# Mutating a nanobody against YwzG

The target was the putative DNA-binding protein YwzG from Chloroflexota.

Target sequence: MTKINRELMKGSIELILLAVLEHEPMYGYQIAKEVKASSRQILQLKEGSLYPALHRLEQAGLVVSTWQTRDDGAPRRYYRLTPLGREEVKARRAEWQTFTSAVEGVLRHA

Starting nanobody: QVQLQESGGGLVQPGGSLRLSCAASGFTVRDYTMSWVRQAPGEGREWVSSISGGTGRTYYADSVKGRFTIARDNVKNTLYLLMDSLKSDDTAVYYCARMDSPFSSPTNLYWGQGTQVTVSS

Predicted complex (target, then binder):
Amino acid sequence: MTKINRELMKGSIELILLAVLEHEPMYGYQIAKEVKASSRQILQLKEGSLYPALHRLEQAGLVVSTWQTRDDGAPRRYYRLTPLGREEVKARRAEWQTFTSAVEGVLRHA
Amino acid sequence: QVQLQESGGGLVQPGGSLRLSCAASGFTVRDYTMSWVRQAPGEGREWVSSISGGTGRTYYADSVKGRFTIARDNVKNTLYLLMDSLKSDDTAVYYCARMDSPFSSPTNLYWGQGTQVTVSS
Repeated sequence: MTKINRELMKGSIELILLAVLEHEPMYGYQIAKEVKASSRQILQLKEGSLYPALHRLEQAGLVVSTWQTRDDGAPRRYYRLTPLGREEVKARRAEWQTFTSAVEGVLRHA
Repeated sequence: QVQLQESGGGLVQPGGSLRLSCAASGFTVRDYTMSWVRQAPGEGREWVSSISGGTGRTYYADSVKGRFTIARDNVKNTLYLLMDSLKSDDTAVYYCARMDSPFSSPTNLYWGQGTQVTVSS
């Protein structure tokens, strides 16, 4: 089982959350489950990392949350991207691609 | 160093208007997404409005759409929030904030000291 360095995770968690929320609104458990599945079980977001990051994104106007009742009657706090959030994920994805391409280039010639 | 200084708050009656200013130094306002965020007594911080770096596209929380206008003056390196039709629910400390790069994690919103807006009936 591969463990991701905490500092690398801190640099990526917000982009990961924005990217997952591009598809549909989700509550915290759904977000963690989708991230884990999409990363082939490598990325495991814990509550101590997940909710502080969602709070920062909400405070920055990139996501909003609402309460909705599920089929089982239990209320859940769902998160969704704002229009600013959709613009921001596009910008951050482009920067990530530029950065990773540059790093890969250096690593191939090292 | 990055610094943000808000001003222009005060006491107003419902229906009144205010213009908040945020003087920025240490960076160019146009290059960043800039935001106004407010904090009412006993509450968490609530996002109010943003203006995108480069494009200048503006965004507003539903609670302020049609009443507030965000603007920037790139010559003075200053961000503004024009507030009209103020309500008691708008009473808060208003902060100017800069959204940082995605490689700075967590997202670092550089914050000013805040300016108090009080709308009393």

Every structure here, like every gain, loss or tie, was computed rather than measured.

## 1. P106W and T107K

In the binder's CDR3, P106 rested against target R56, while T107 hydrogen-bonded to target E14 and R92. Relative to the parent, here the starting nanobody, these mutations made the predicted interaction far weaker. The mutant could not be placed reliably. Both larger side chains may have crowded the site, but their effects could not be separated.

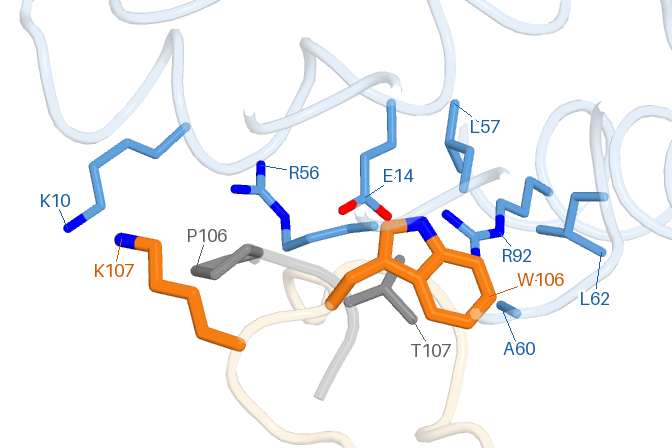
P106W and T107K overlaid on the parent's pose near target E14, R56 and R92, with old side chains gray, new ones orange and target residues blue. Here and below, any dashes link polar atoms that lie close in one sampled model; the text follows the consensus of the predictions, so the two can differ.

## 2. F103G

The CDR3 residue F103 lay against target E95, W96 and F99. With glycine there, the binder was predicted to bind far worse. No dependable arrangement emerged, probably because glycine removed the aromatic contact and loosened the loop.

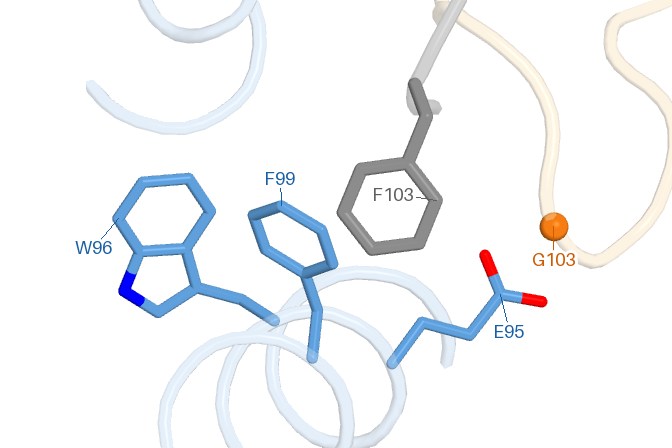
F103G overlaid on the parent's pose beside target E95, W96 and F99.

## 3. G54N

G54, in CDR2, had no lasting contact with the target. Compared with the parent, the G54N mutant was predicted to bind tighter, and it became the new parent. N54 only grazed target E87, E88 and A91, but neighboring T55 now leaned on E87 and hydrogen-bonded to it. The benefit may therefore have come through loop shape.

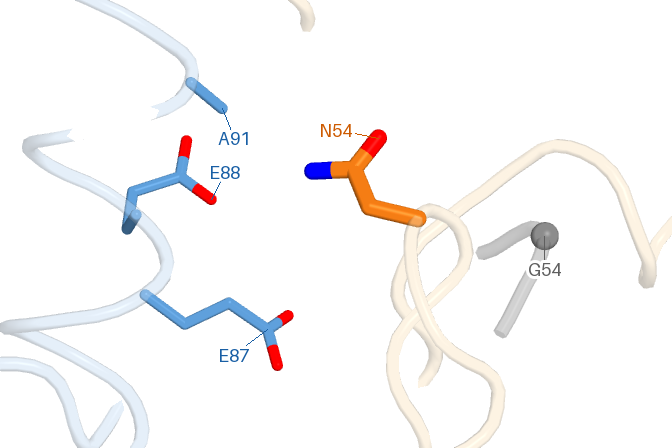
G54N with target E87, E88 and A91.

## 4. N54M and T107K

Binder N54 brushed target E87, E88 and A91, and T107 hydrogen-bonded to target E14 and R92. With both replaced, the binder was expected to bind much less strongly. Its position became uncertain. Losing threonine's hydroxyl was a plausible cause, although T107K was never tested alone.

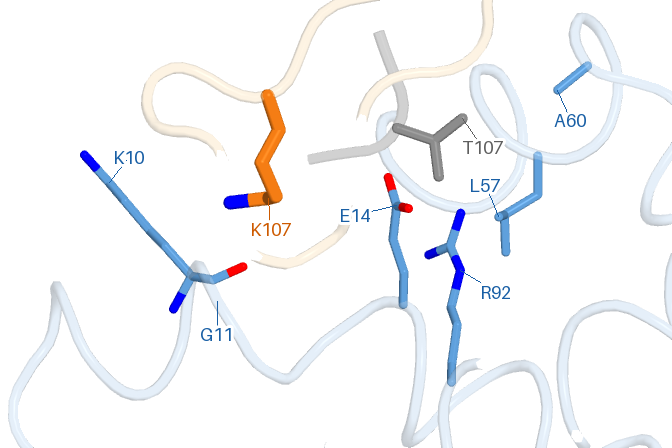
T107K overlaid on the parent's pose near target E14 and R92.

## 5. R57K

R57, in CDR2, made only glancing contact with target E87. Predicted affinity for the lysine mutant stayed about the same, and the parent was retained. K57 met E87 just as lightly, suggesting that either positive side chain suited this peripheral position.

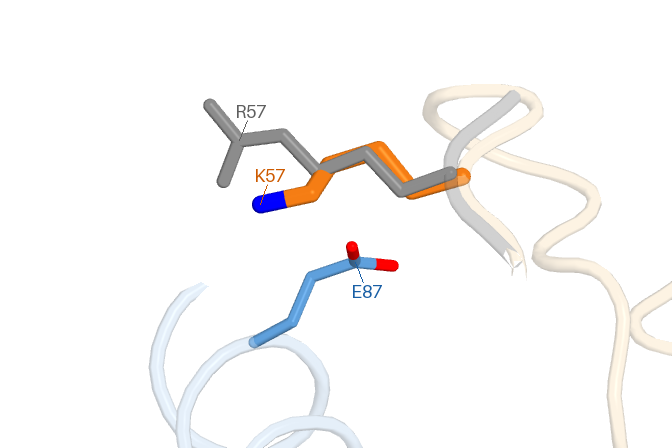
R57K with target E87.

## 6. S50D and F103Y

S50, in CDR2, skimmed target A60 and L84, while F103 in this parent sat against target W96 and F99. Together, the mutations made the modelled interaction far weaker than the parent's. No reliable complex resulted. Either a charge beside L84 or a hydroxyl in the aromatic patch could have been costly to bury.

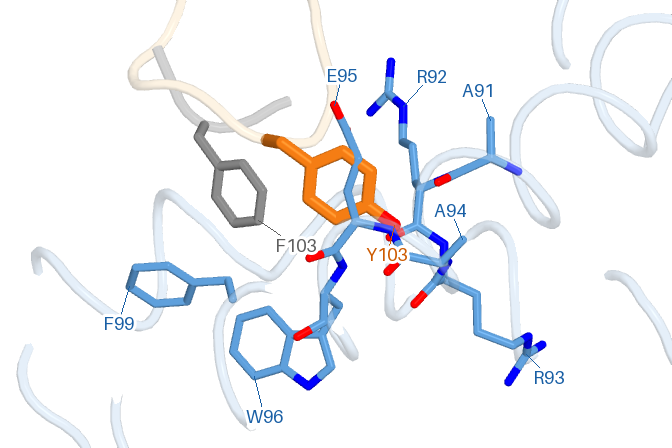
F103Y overlaid on the parent's pose near target R92, E95, W96 and F99.

## 7. Y59I

Y59, in CDR2, covered target P83 and L84 and hydrogen-bonded to E87. With isoleucine substituted, the binder was predicted to bind far worse. Its placement was unresolved. The likely loss was twofold: a broad ring for packing and a hydroxyl for bonding.

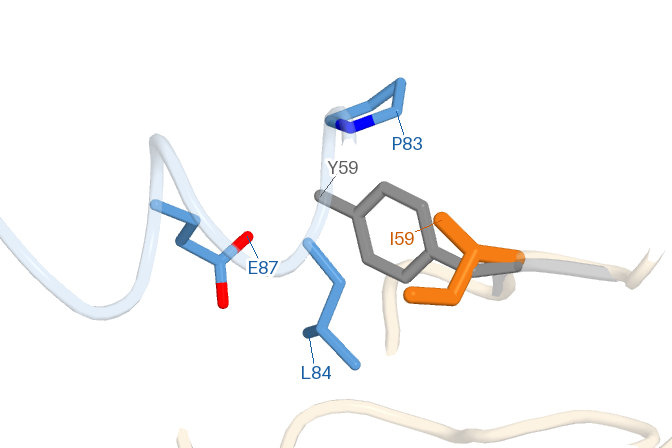
Y59I overlaid on the parent's pose beside target P83, L84 and E87.

## 8. S52E and T55S

The CDR2 residues S52 and T55 both hydrogen-bonded to target E87, and T55 also rested against it. Set against the parent, this mutant was predicted to bind more weakly. The binder adopted a different pose, with E52 forming a salt bridge to target R77 and S55 lacking a stable partner. Repulsion between E52 and E87 may have driven the move.

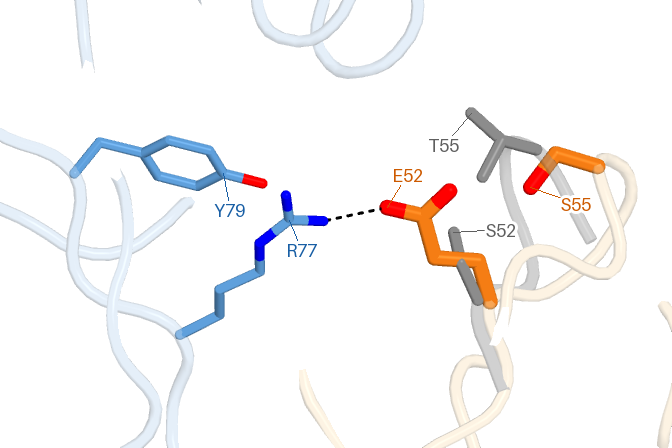
S52E and T55S near target R77 and Y79, with the parent overlaid on the mutant's pose.

## 9. S52E

This mutant changed only S52, a hydrogen-bond partner of target E87. So mutated, the binder was expected to bind less strongly. The pose again differed, and E52 again paired with target R77. S52E was thus sufficient for a decline, and the new salt bridge apparently did not make up for leaving the original arrangement.

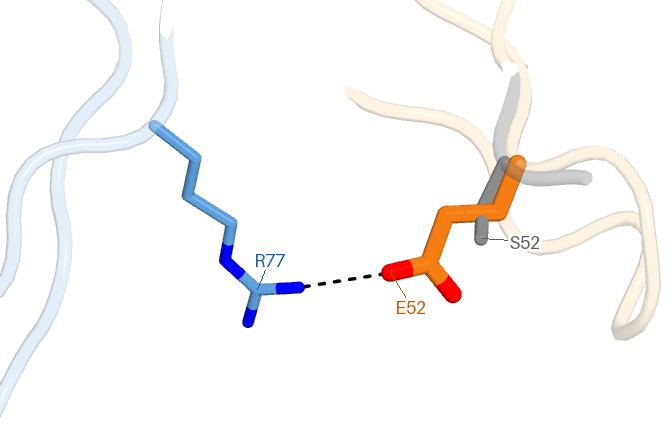
S52E near target R77, with the parent overlaid on the mutant's pose.

## 10. P102N

P102, in CDR3, pressed against target R92 and E95. Predicted affinity for P102N fell sharply. The mutant had no trustworthy placement, leaving no contacts to explain the drop. Asparagine may have favored an unsuitable loop shape next to F103.

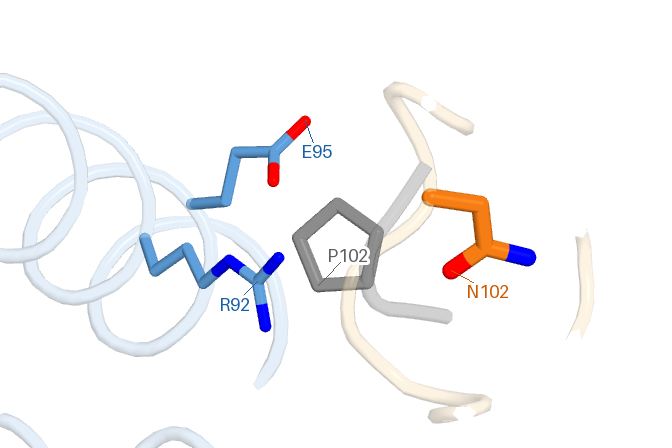
P102N overlaid on the parent's pose beside target R92 and E95.

## 11. G53K and T55S

In CDR2, G53 made no consistent target contact, whereas T55 lay against target E87 and hydrogen-bonded to it. Relative to the parent, the pair made the predicted interaction stronger, and both mutations were carried forward.

S55 bonded to E87 through both backbone and side chain. K53 found no steady partner, and binder M99 lost contact with target L62. The added backbone bond may have helped, as may a positive charge near an acidic surface, but neither mutation could be credited alone.

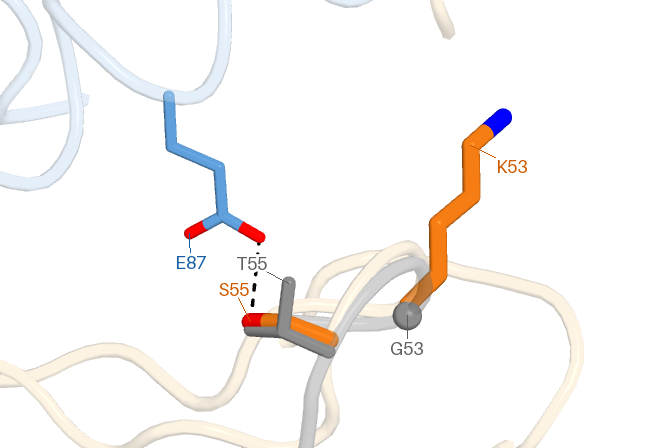
G53K and T55S with target E87.

## 12. S50T

Binder S50 lightly contacted target A60 and L84. With threonine's extra methyl group, the binder was predicted to bind far worse.

T50 and framework W47 settled against L84, and the backbones of binder D100 and S104 bonded to target R92. However, F103 lost contact with target E95, P106 left target R56, and T107 lost its backbone bond to target E14. A little added bulk seemingly shifted how CDR3 sat.

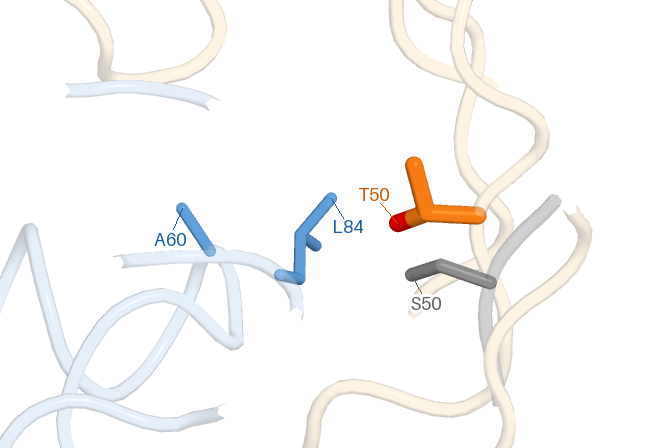
S50T with target A60 and L84.

## 13. N54Y and S55Y

Binder N54 grazed target E87, E88 and A91, while S55 held E87 through backbone and side-chain hydrogen bonds. Compared with the parent, the double tyrosine mutant was predicted to bind far more weakly. It could not be positioned with confidence. The bulky rings may have disrupted the loop's fit around E87.

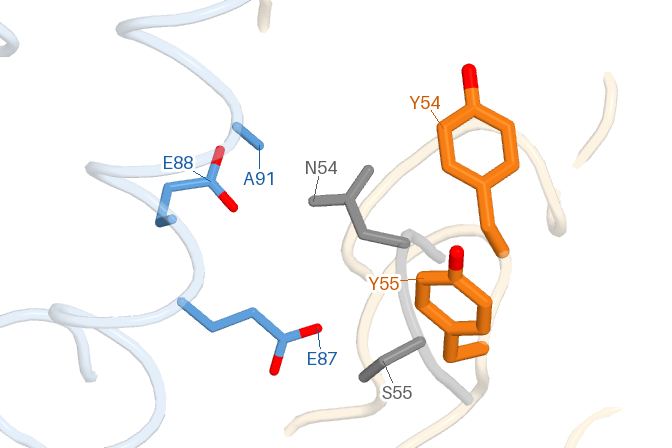
N54Y and S55Y with target E87, E88 and A91.

## 14. P102Y

In the current parent, P102 no longer contacted the target consistently. With tyrosine there, the binder was expected to bind about as strongly, so the parent stayed. Y102 brushed target R92 and E95, binder S101 gained a hydrogen bond to target E88, and the F103 backbone gained one to E95. These contacts did not explain the lack of benefit.

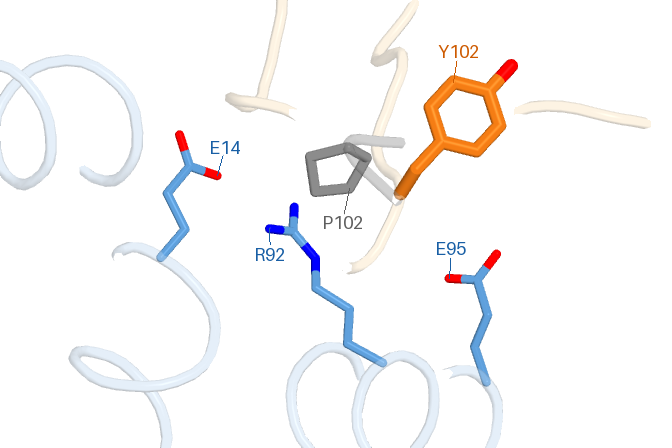
P102Y with target E14, R92 and E95.

## 15. S52W

Binder S52 still hydrogen-bonded to target E87. Predicted affinity for the tryptophan mutant went down.

W52 spread across target L84, E87, E88 and A91. Binder W47 and S50 also closed onto L84, and M99 regained target L62. Yet positions 52, 55 and 59 all lost their hydrogen bonds to E87, suggesting that this polar network was worth more than the extra packing.

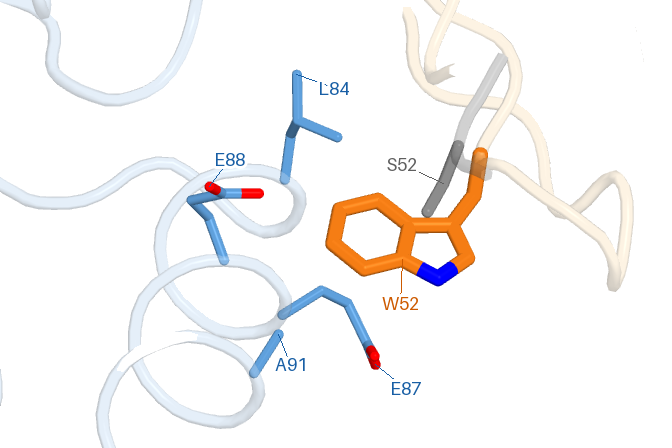
S52W with target L84, E87, E88 and A91.

## 16. Y59I and F103N

Binder Y59 lay on target P83, L84 and E87 and bonded to E87, while F103 met target E95, W96 and F99. Replacing both made the computed interaction far weaker than the parent's. No credible binding geometry emerged, in keeping with the earlier mutants that removed either ring.

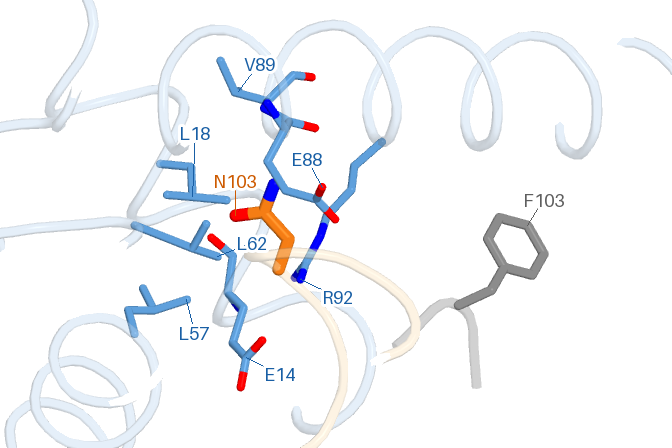
F103N overlaid on the parent's pose, with target E14, L62, E88 and R92.

## 17. P102S

Binder P102 still lacked a steady partner on the target. With serine in its place, the binder was predicted to bind better, and the mutation was kept.

S102 only skimmed target R92 and E95, but binder S101 bonded to target E88, while F103 gained a backbone bond to E95 and rested against R92. P102Y had produced the same bonds without that F103 contact, so serine may have let the ring seat better. Why asparagine fared so differently, in an earlier parent, remained unclear.

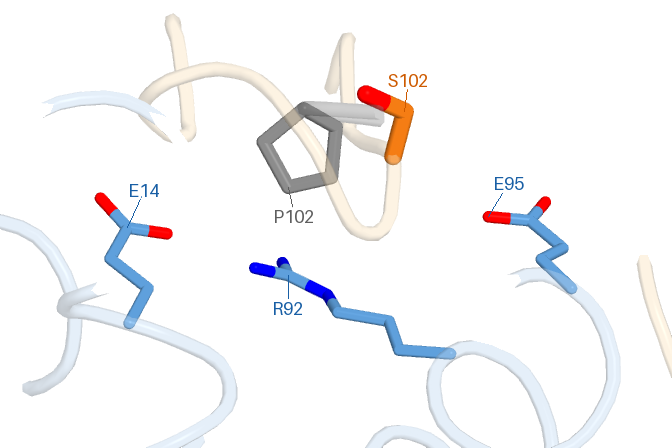
P102S with target E14, R92 and E95.

## The resulting design

The best design carried G53K, G54N, T55S and P102S. It was predicted to bind far better than the starting nanobody, with moderate confidence in the modelled interface.

Final sequence: QVQLQESGGGLVQPGGSLRLSCAASGFTVRDYTMSWVRQAPGEGREWVSSISKNSGRTYYADSVKGRFTIARDNVKNTLYLLMDSLKSDDTAVYYCARMDSSFSSPTNLYWGQGTQVTVSS

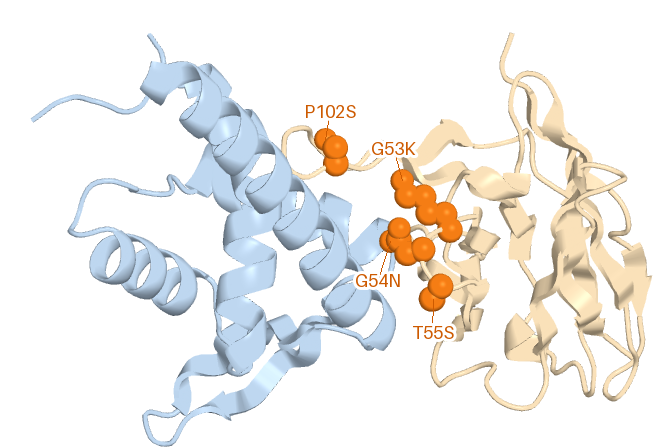
The final complex, with the target pale blue, the binder pale orange and side chains that differ from the start as orange spheres.

## What this target wants from a binder

The predictions favored hydroxyl groups around target E87, supplied by small residues at binder positions 52 and 55 and by Y59, whose ring also covered target P83 and L84. Nearby, they preferred asparagine to glycine at 54, and lysine at 53 in combination with S55.

In CDR3, they favored phenylalanine at 103 against target R92, E95, W96 and F99, with serine at 102 and S101 bonding to target E88. Compact P106 against target R56 and the T107 hydroxyl beside target E14 and R92 also appeared worth keeping, though neither was mutated alone. Untested contacts completed the interface: binder W47 and L109 around target A60, and the S105 backbone with target G11.

The predictions disfavored removing the ring at 59 or 103, enlarging S50, placing glutamate or tryptophan at 52, pairing tyrosines at 54 and 55, and putting asparagine at 102. Extra contacts did not pay when they came at the expense of the E87 hydrogen bonds or the seating of CDR3.